# How mutations shape a minibinder's interface with a TIGR00725 family protein

The starting design is an 81-residue helical minibinder that lays its second and third helices across a largely helical patch of a TIGR00725 family protein. Every structure and binding outcome here comes from computation, not from experiment.

Target sequence: MRVSVIGGSSIPPDTAAVAEELGIELAERGHTVVCGGLGGVMEAVCRGAREGGDGSETGDEAEPGDGVETIGILPTDRRTDANPHVTTPIATGLGHARNALVVMNGDAAIAVNGGPGTLSEIGLALAHGRPVAGLDTHDVEGVEAVDSPAAAAEYAERAVTETGPGP

Starting design: SDAKQDAKIAGMNKAEGEQELKELYDAFLLLKFFHDNFIGLNKKALKAAIRTILDAVKQTAKDVFGGKPLPDEKEMEKVLQ

Predicted structure:
Amino acid sequence: MRVSVIGGSSIPPDTAAVAEELGIELAERGHTVVCGGLGGVMEAVCRGAREGGDGSETGDEAEPGDGVETIGILPTDRRTDANPHVTTPIATGLGHARNALVVMNGDAAIAVNGGPGTLSEIGLALAHGRPVAGLDTHDVEGVEAVDSPAAAAEYAERAVTETGPGP
Amino acid sequence: SDAKQDAKIAGMNKAEGEQELKELYDAFLLLKFFHDNFIGLNKKALKAAIRTILDAVKQTAKDVFGGKPLPDEKEMEKVLQ
Repeated sequence: MRVSVIGGSSIPPDTAAVAEELGIELAERGHTVVCGGLGGVMEAVCRGAREGGDGSETGDEAEPGDGVETIGILPTDRRTDANPHVTTPIATGLGHARNALVVMNGDAAIAVNGGPGTLSEIGLALAHGRPVAGLDTHDVEGVEAVDSPAAAAEYAERAVTETGPGP
Repeated sequence: SDAKQDAKIAGMNKAEGEQELKELYDAFLLLKFFHDNFIGLNKKALKAAIRTILDAVKQTAKDVFGGKPLPDEKEMEKVLQ
């Protein structure tokens, strides 16, 4: 499935380590990462997803995107602004409004820490009926607070499965 | 964490406080746009996020700007009703 990962662009090392571990978990589970494509949480999760999906580091020449795709939906009009671990950069030029596209293009969202931009993404994800797990993020009603990247990934999978095929 | 974020806000100078309020208002405007223009959204969930934004605006106003209510607070409160 596609998992929107949302969080700040300037973060402490502990948060970066959590985001990287989340990327590893999502890649091991075969999930596409959708994010804002910049630094901080976005870069760390893309790095984890790319390295965690690398089951054959010394094998054939690795294809970019081996394991999982990392989609970076950028606020700028330049694809080259994407962090180096984004496999599919999408320039939008929408600035702050790009946050809506990040959450609309995921089946579930995982928030890692974050500031006011993360709050809007949480609200939009919940409003669009996406399940949201939170790792050390805002205390918003409807967000499932979890203690680990594995728990976040498990919640996202379970919540999407439980909404199942509608009538 | 929220505690570290609150301490950071409490230590802000006026320029930092103005930037924080701008970012909070931009976040609110995005949520309000979807609240006002989309049918079938879970508006209770949207309002929960707007309430969190409003609380942060009130805290920044108290910590940096003397606690005077901002016009933005009234706009946010209307959506929450």

Binder helix 2 covers target Pro116 and extends over Ser120, Gly123 and Leu124. The following binder loop meets target Ala127 and His128, with a backbone hydrogen bond from binder Asn42 to Ala127. Helix 3 runs back across target Leu126, Leu119 and Val140. Each variant is compared with the working design, meaning the best sequence up to that point.

## The binder's N-terminus

D2K, in helix 1, is computed to be favorable. Binder Asp2 has no stable partner, whereas lysine grazes target Asp139, and binder Lys4 gains a salt bridge to target Asp136. Replacing a negative charge with a positive one probably suits this acidic target loop, even with little direct contact. The mutation joins the working design.

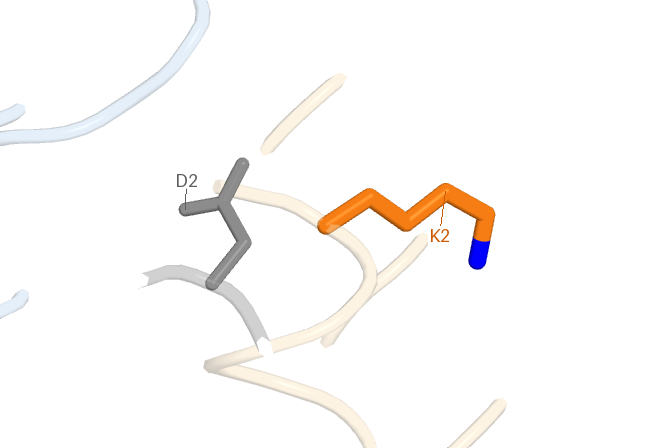
D2K is shown with the old binder laid onto the new pose, the old side chain gray and the new one orange; target residues, blue in close-ups, are too distant to appear. These views use one predicted model apiece and draw its polar contacts as dashes; some don't hold up in repeat predictions, and the text doesn't count them.

With S1D, predicted affinity falls. The binder's terminal serine lightly brushes target Thr137, but aspartate holds no lasting contact. The Lys4 salt bridge also disappears, along with the contact between binder Asp26 and target His96. Repulsion from the same acidic loop is a plausible cause, and Ser1 stays.

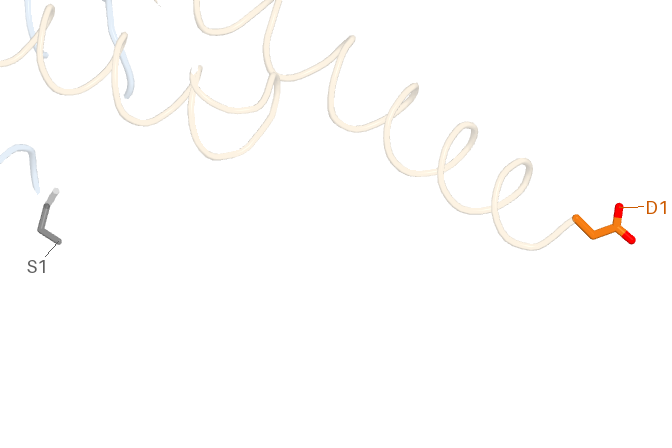
S1D is shown with the old binder overlaid on the new pose and no target residue near enough to draw.

## Helix 2 and the following loop

L31F is computed to be strongly unfavorable. Binder Leu31 fits against target Ser120, Gly123 and Leu124, where glycine's lack of a side chain lets helix 2 approach closely. The phenylalanine variant yields no reliable bound structure, so its contacts cannot be read. The ring may simply be too bulky, and leucine is retained.

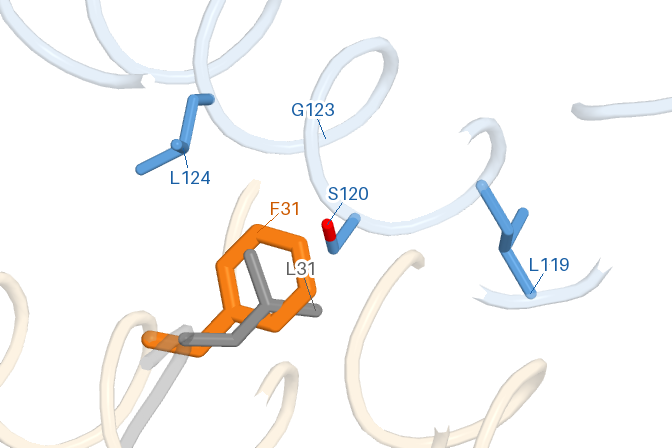
L31F is shown beside target Leu119, Ser120, Gly123 and Leu124.

Predicted affinity falls with L41F, in the loop after helix 2. Phenylalanine keeps leucine's contacts with target Ala127 and His128 and also reaches Met104 and Leu124. However, binder Leu30 loses target Leu124, binder Asp26 loses target His96, and the Lys4 salt bridge goes. The larger side chain seems to gain its contacts by disturbing the wider fit, so Leu41 remains.

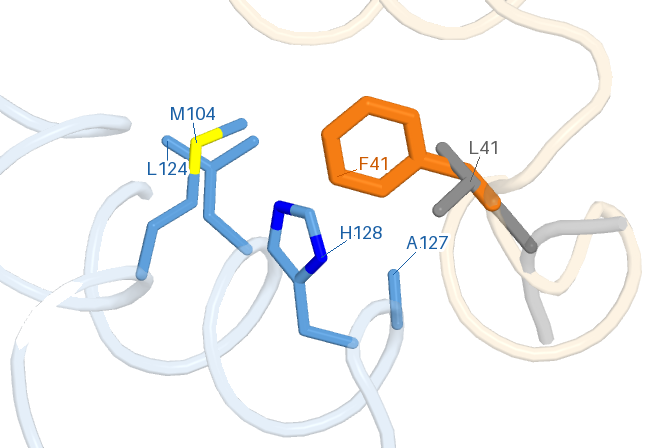
L41F appears with target Met104, Leu124, Ala127 and His128.

E20H, back in helix 2, makes predicted affinity rise sharply. Both glutamate and histidine lie against target Pro116, though a flat, mostly neutral ring may suit proline better than a charged carboxylate does. The new contacts appear at the binder's N-terminal end: Ser1 forms a backbone-to-backbone hydrogen bond with target Thr137, Lys2 makes a backbone hydrogen bond to target Asp139, and Gln5 meets target His138. This suggests that the binder settles better as a whole. His20 is carried forward.

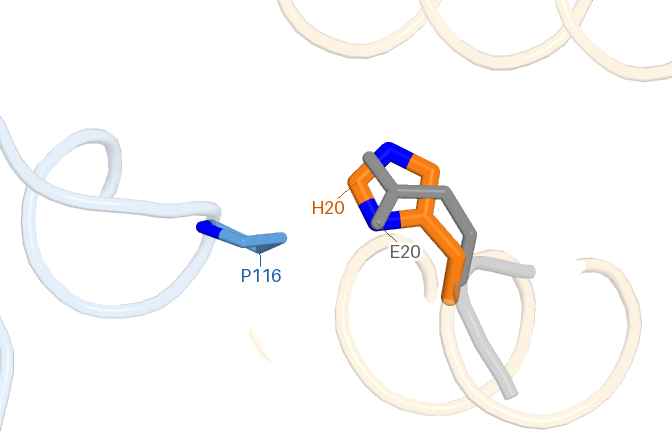
E20H is shown next to target Pro116.

## Helix 3

L46V is computed to be unfavorable. Binder Leu46 rests against target Ala127, which valine only skims. Valine is a carbon shorter and probably lacks the reach to fill this space, so the working design keeps leucine.

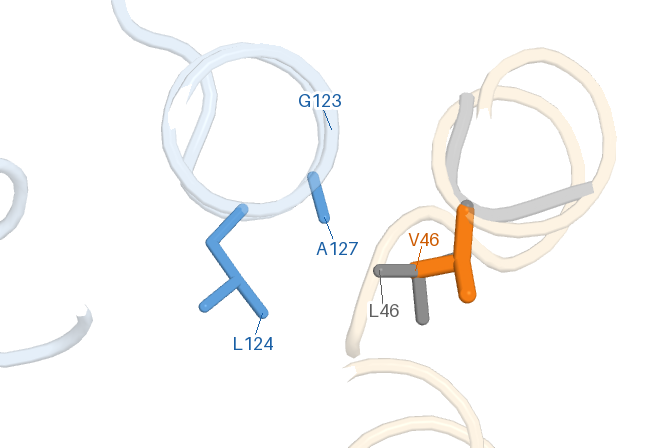
L46V is drawn with target Gly123, Leu124 and Ala127.

For T52V, predicted affinity rises. Threonine and valine both contact target Leu119 and Val140, and in this variant binder Phe34 also picks up target His128. The mutation swaps a hydroxyl for a methyl while preserving shape, which likely matches the nonpolar surroundings better. Val52 is adopted.

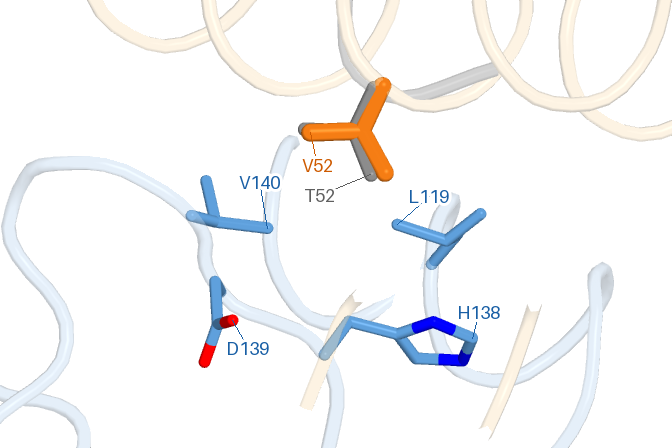
T52V is shown among target Leu119, His138, Asp139 and Val140.

A56Q is computed to be favorable. Binder Ala56 has no persistent contact with the target, while glutamine donates or accepts a hydrogen bond at target His138. Its length and polar tip apparently bridge a gap that alanine cannot span. Gln56 enters the working design.

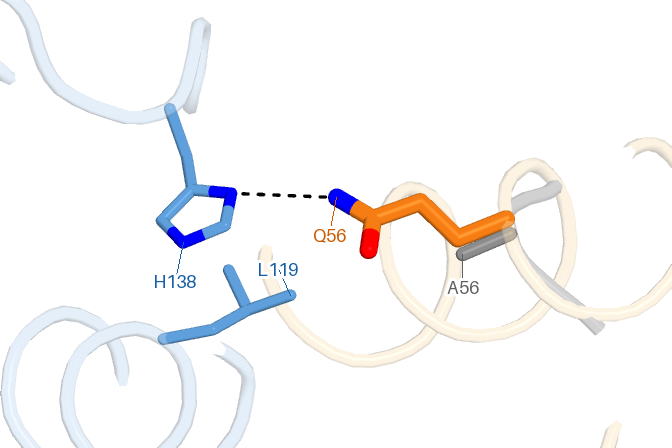
A56Q appears beside target Leu119 and His138.

With A49W, predicted affinity falls steeply. Binder Ala49 sits just within reach of target Leu119, Gly123 and Val140, and with tryptophan the binder can no longer be placed with confidence. Alanine's light contacts probably reflect a narrow space with no room for a double ring. Ala49 is kept.

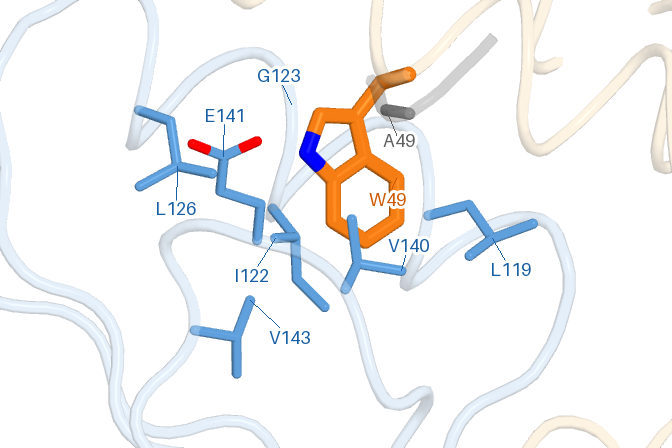
A49W is shown with target Leu119, Ile122, Gly123, Leu126, Val140, Glu141 and Val143.

## Helices 2 and 4

F34N is computed to be unfavorable. In helix 2, binder Phe34 spans target Ala100, Met104 and Leu124, whereas asparagine reaches only Leu124. Binder Leu30 also loses target Ala97, and binder Ala45 loses target Ala127. A small polar amide seems a poor cover for this hydrophobic patch, and the mutation is dropped.

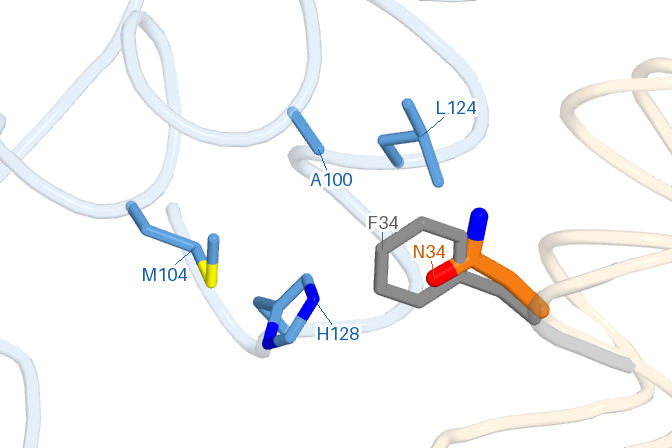
F34N is drawn with target Ala100, Met104, Leu124 and His128.

K78E leaves predicted affinity essentially unchanged. Neither side chain at this helix 4 position engages the target in a sustained way, which may explain why even a charge reversal matters so little. The working design retains Lys78.

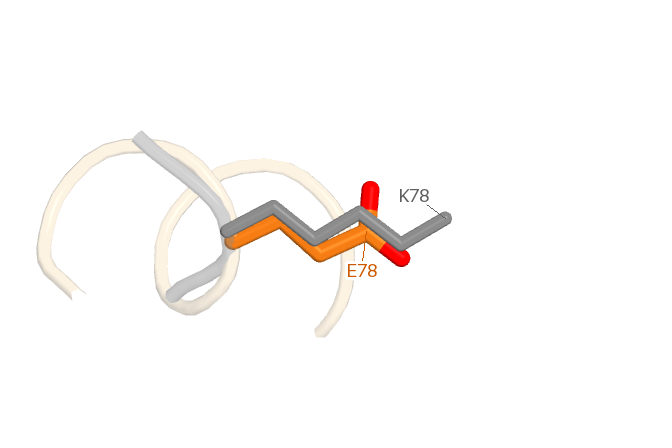
K78E is shown with no target residue close enough to draw.

## The contact faces of helices 3 and 2

Predicted affinity falls with Q56L. Leucine cannot make glutamine's hydrogen bond to target His138 and only grazes that residue and Leu119. Binder Lys2 loses its hydrogen bond to target Asp139, and binder Ala45 loses target Ala127. Since glutamine outranks both alanine and leucine, its polar tip probably matters more than bulk alone. Gln56 stays.

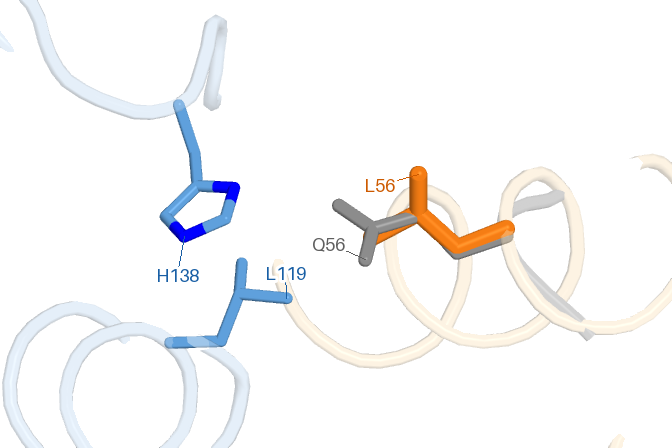
Q56L appears with target Leu119 and His138.

V52F is computed to be highly unfavorable. Phenylalanine retains valine's contacts with target Leu119 and Val140 and adds His138 and Asp139. Earlier in helix 3, however, binder Ala45 and Leu46 lose target Ala127 and Leu124, respectively. The ring may prop the helix away from the target. Valine, nonpolar but compact, is kept.

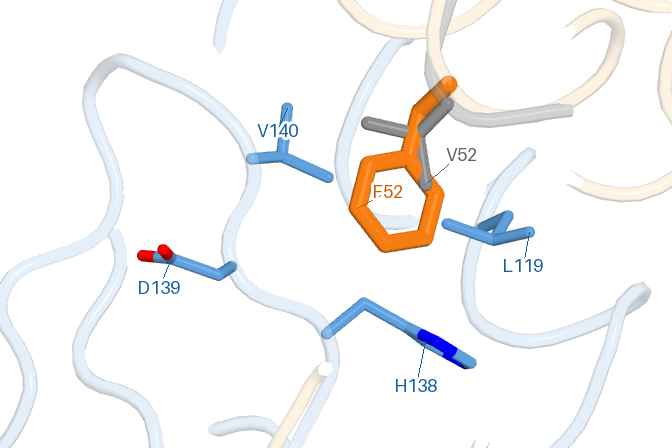
V52F is shown among target Leu119, His138, Asp139 and Val140.

With F34M, predicted affinity falls. Like asparagine, methionine keeps target Leu124 but gives up Ala100 and Met104, and binder Ala45 again loses target Ala127. Hydrophobicity alone therefore seems insufficient here, and the broad, rigid ring is probably what covers the patch. Phe34 remains.

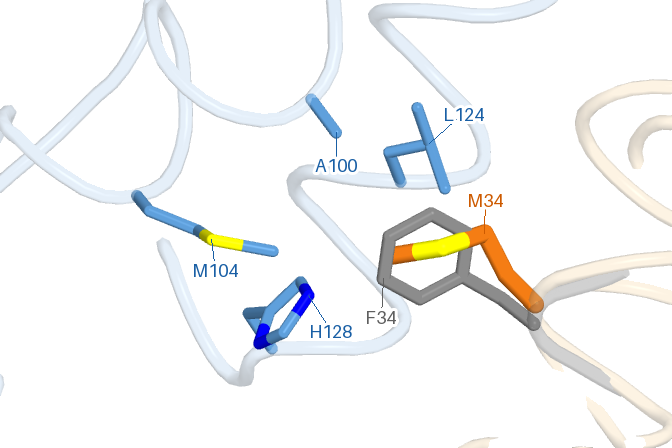
F34M is drawn beside target Ala100, Met104, Leu124 and His128.

L31D brings a large fall in predicted affinity. Aspartate stays against target Ser120 and hydrogen bonds to it, but loses leucine's contacts with Gly123 and Leu124. Binder Leu46 gains target Gly123, while binder Lys2 and Ala45 lose their links to target Asp139 and Ala127. The new hydrogen bond probably cannot repay the cost of burying a charge and losing nonpolar contact. Together with L31F, this suggests that both size and hydrophobicity matter, and Leu31 stays.

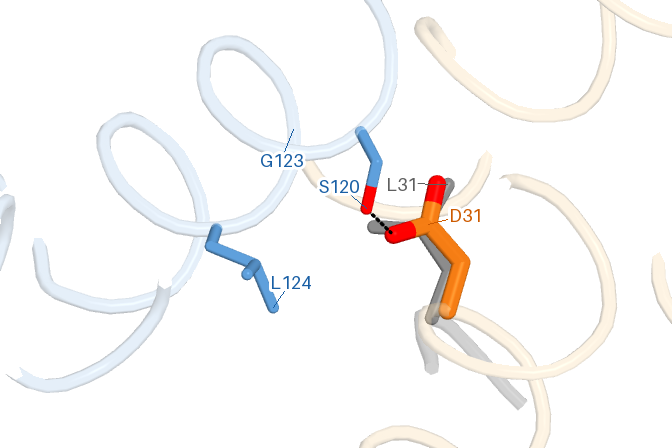
L31D is shown with target Ser120, Gly123 and Leu124.

## The whole interface

The best design in the series is D2K+E20H+T52V+A56Q. Its predicted affinity is far above that of the start, and its interface is modelled with confidence.

Final design: SKAKQDAKIAGMNKAEGEQHLKELYDAFLLLKFFHDNFIGLNKKALKAAIRVILDQVKQTAKDVFGGKPLPDEKEMEKVLQ

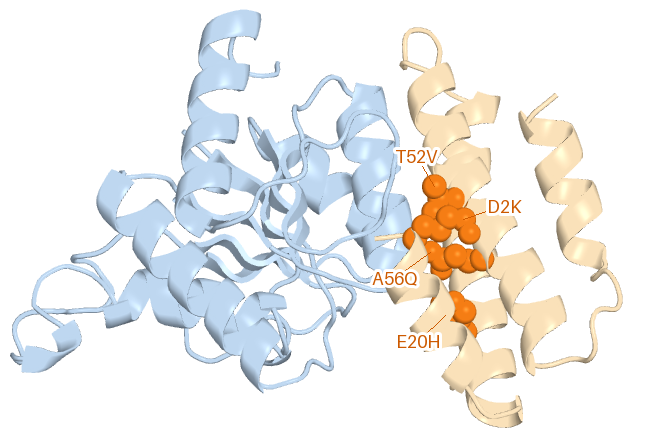
The final complex is shown with the target pale blue, the binder pale orange and the side chains that differ from the start as orange spheres.

The predictions favor a closely fitted nonpolar core along the target helix from Pro116 to His128. On the binder, that means leucine at positions 31, 41 and 46, an aromatic ring at 34 over target Ala100, Met104 and Leu124, a small residue at 49, and compact valine at 52 against target Leu119 and Val140. Histidine is preferred to glutamate at binder position 20, beside target Pro116.

Around this core, the models favor polar contacts. Binder Asn42 bonds to the backbone of target Ala127, binder Asp26 to target His96, and binder Gln56 to target His138, while a lysine-bearing N-terminus meets the acidic target loop containing Asp136 and Asp139. The predictions argue against acidic residues at binder positions 1, 2 and 31, aromatic bulk at 31, 41, 49 and 52, shortening Leu46, and giving up the ring at 34 or the hydrogen bond at 56.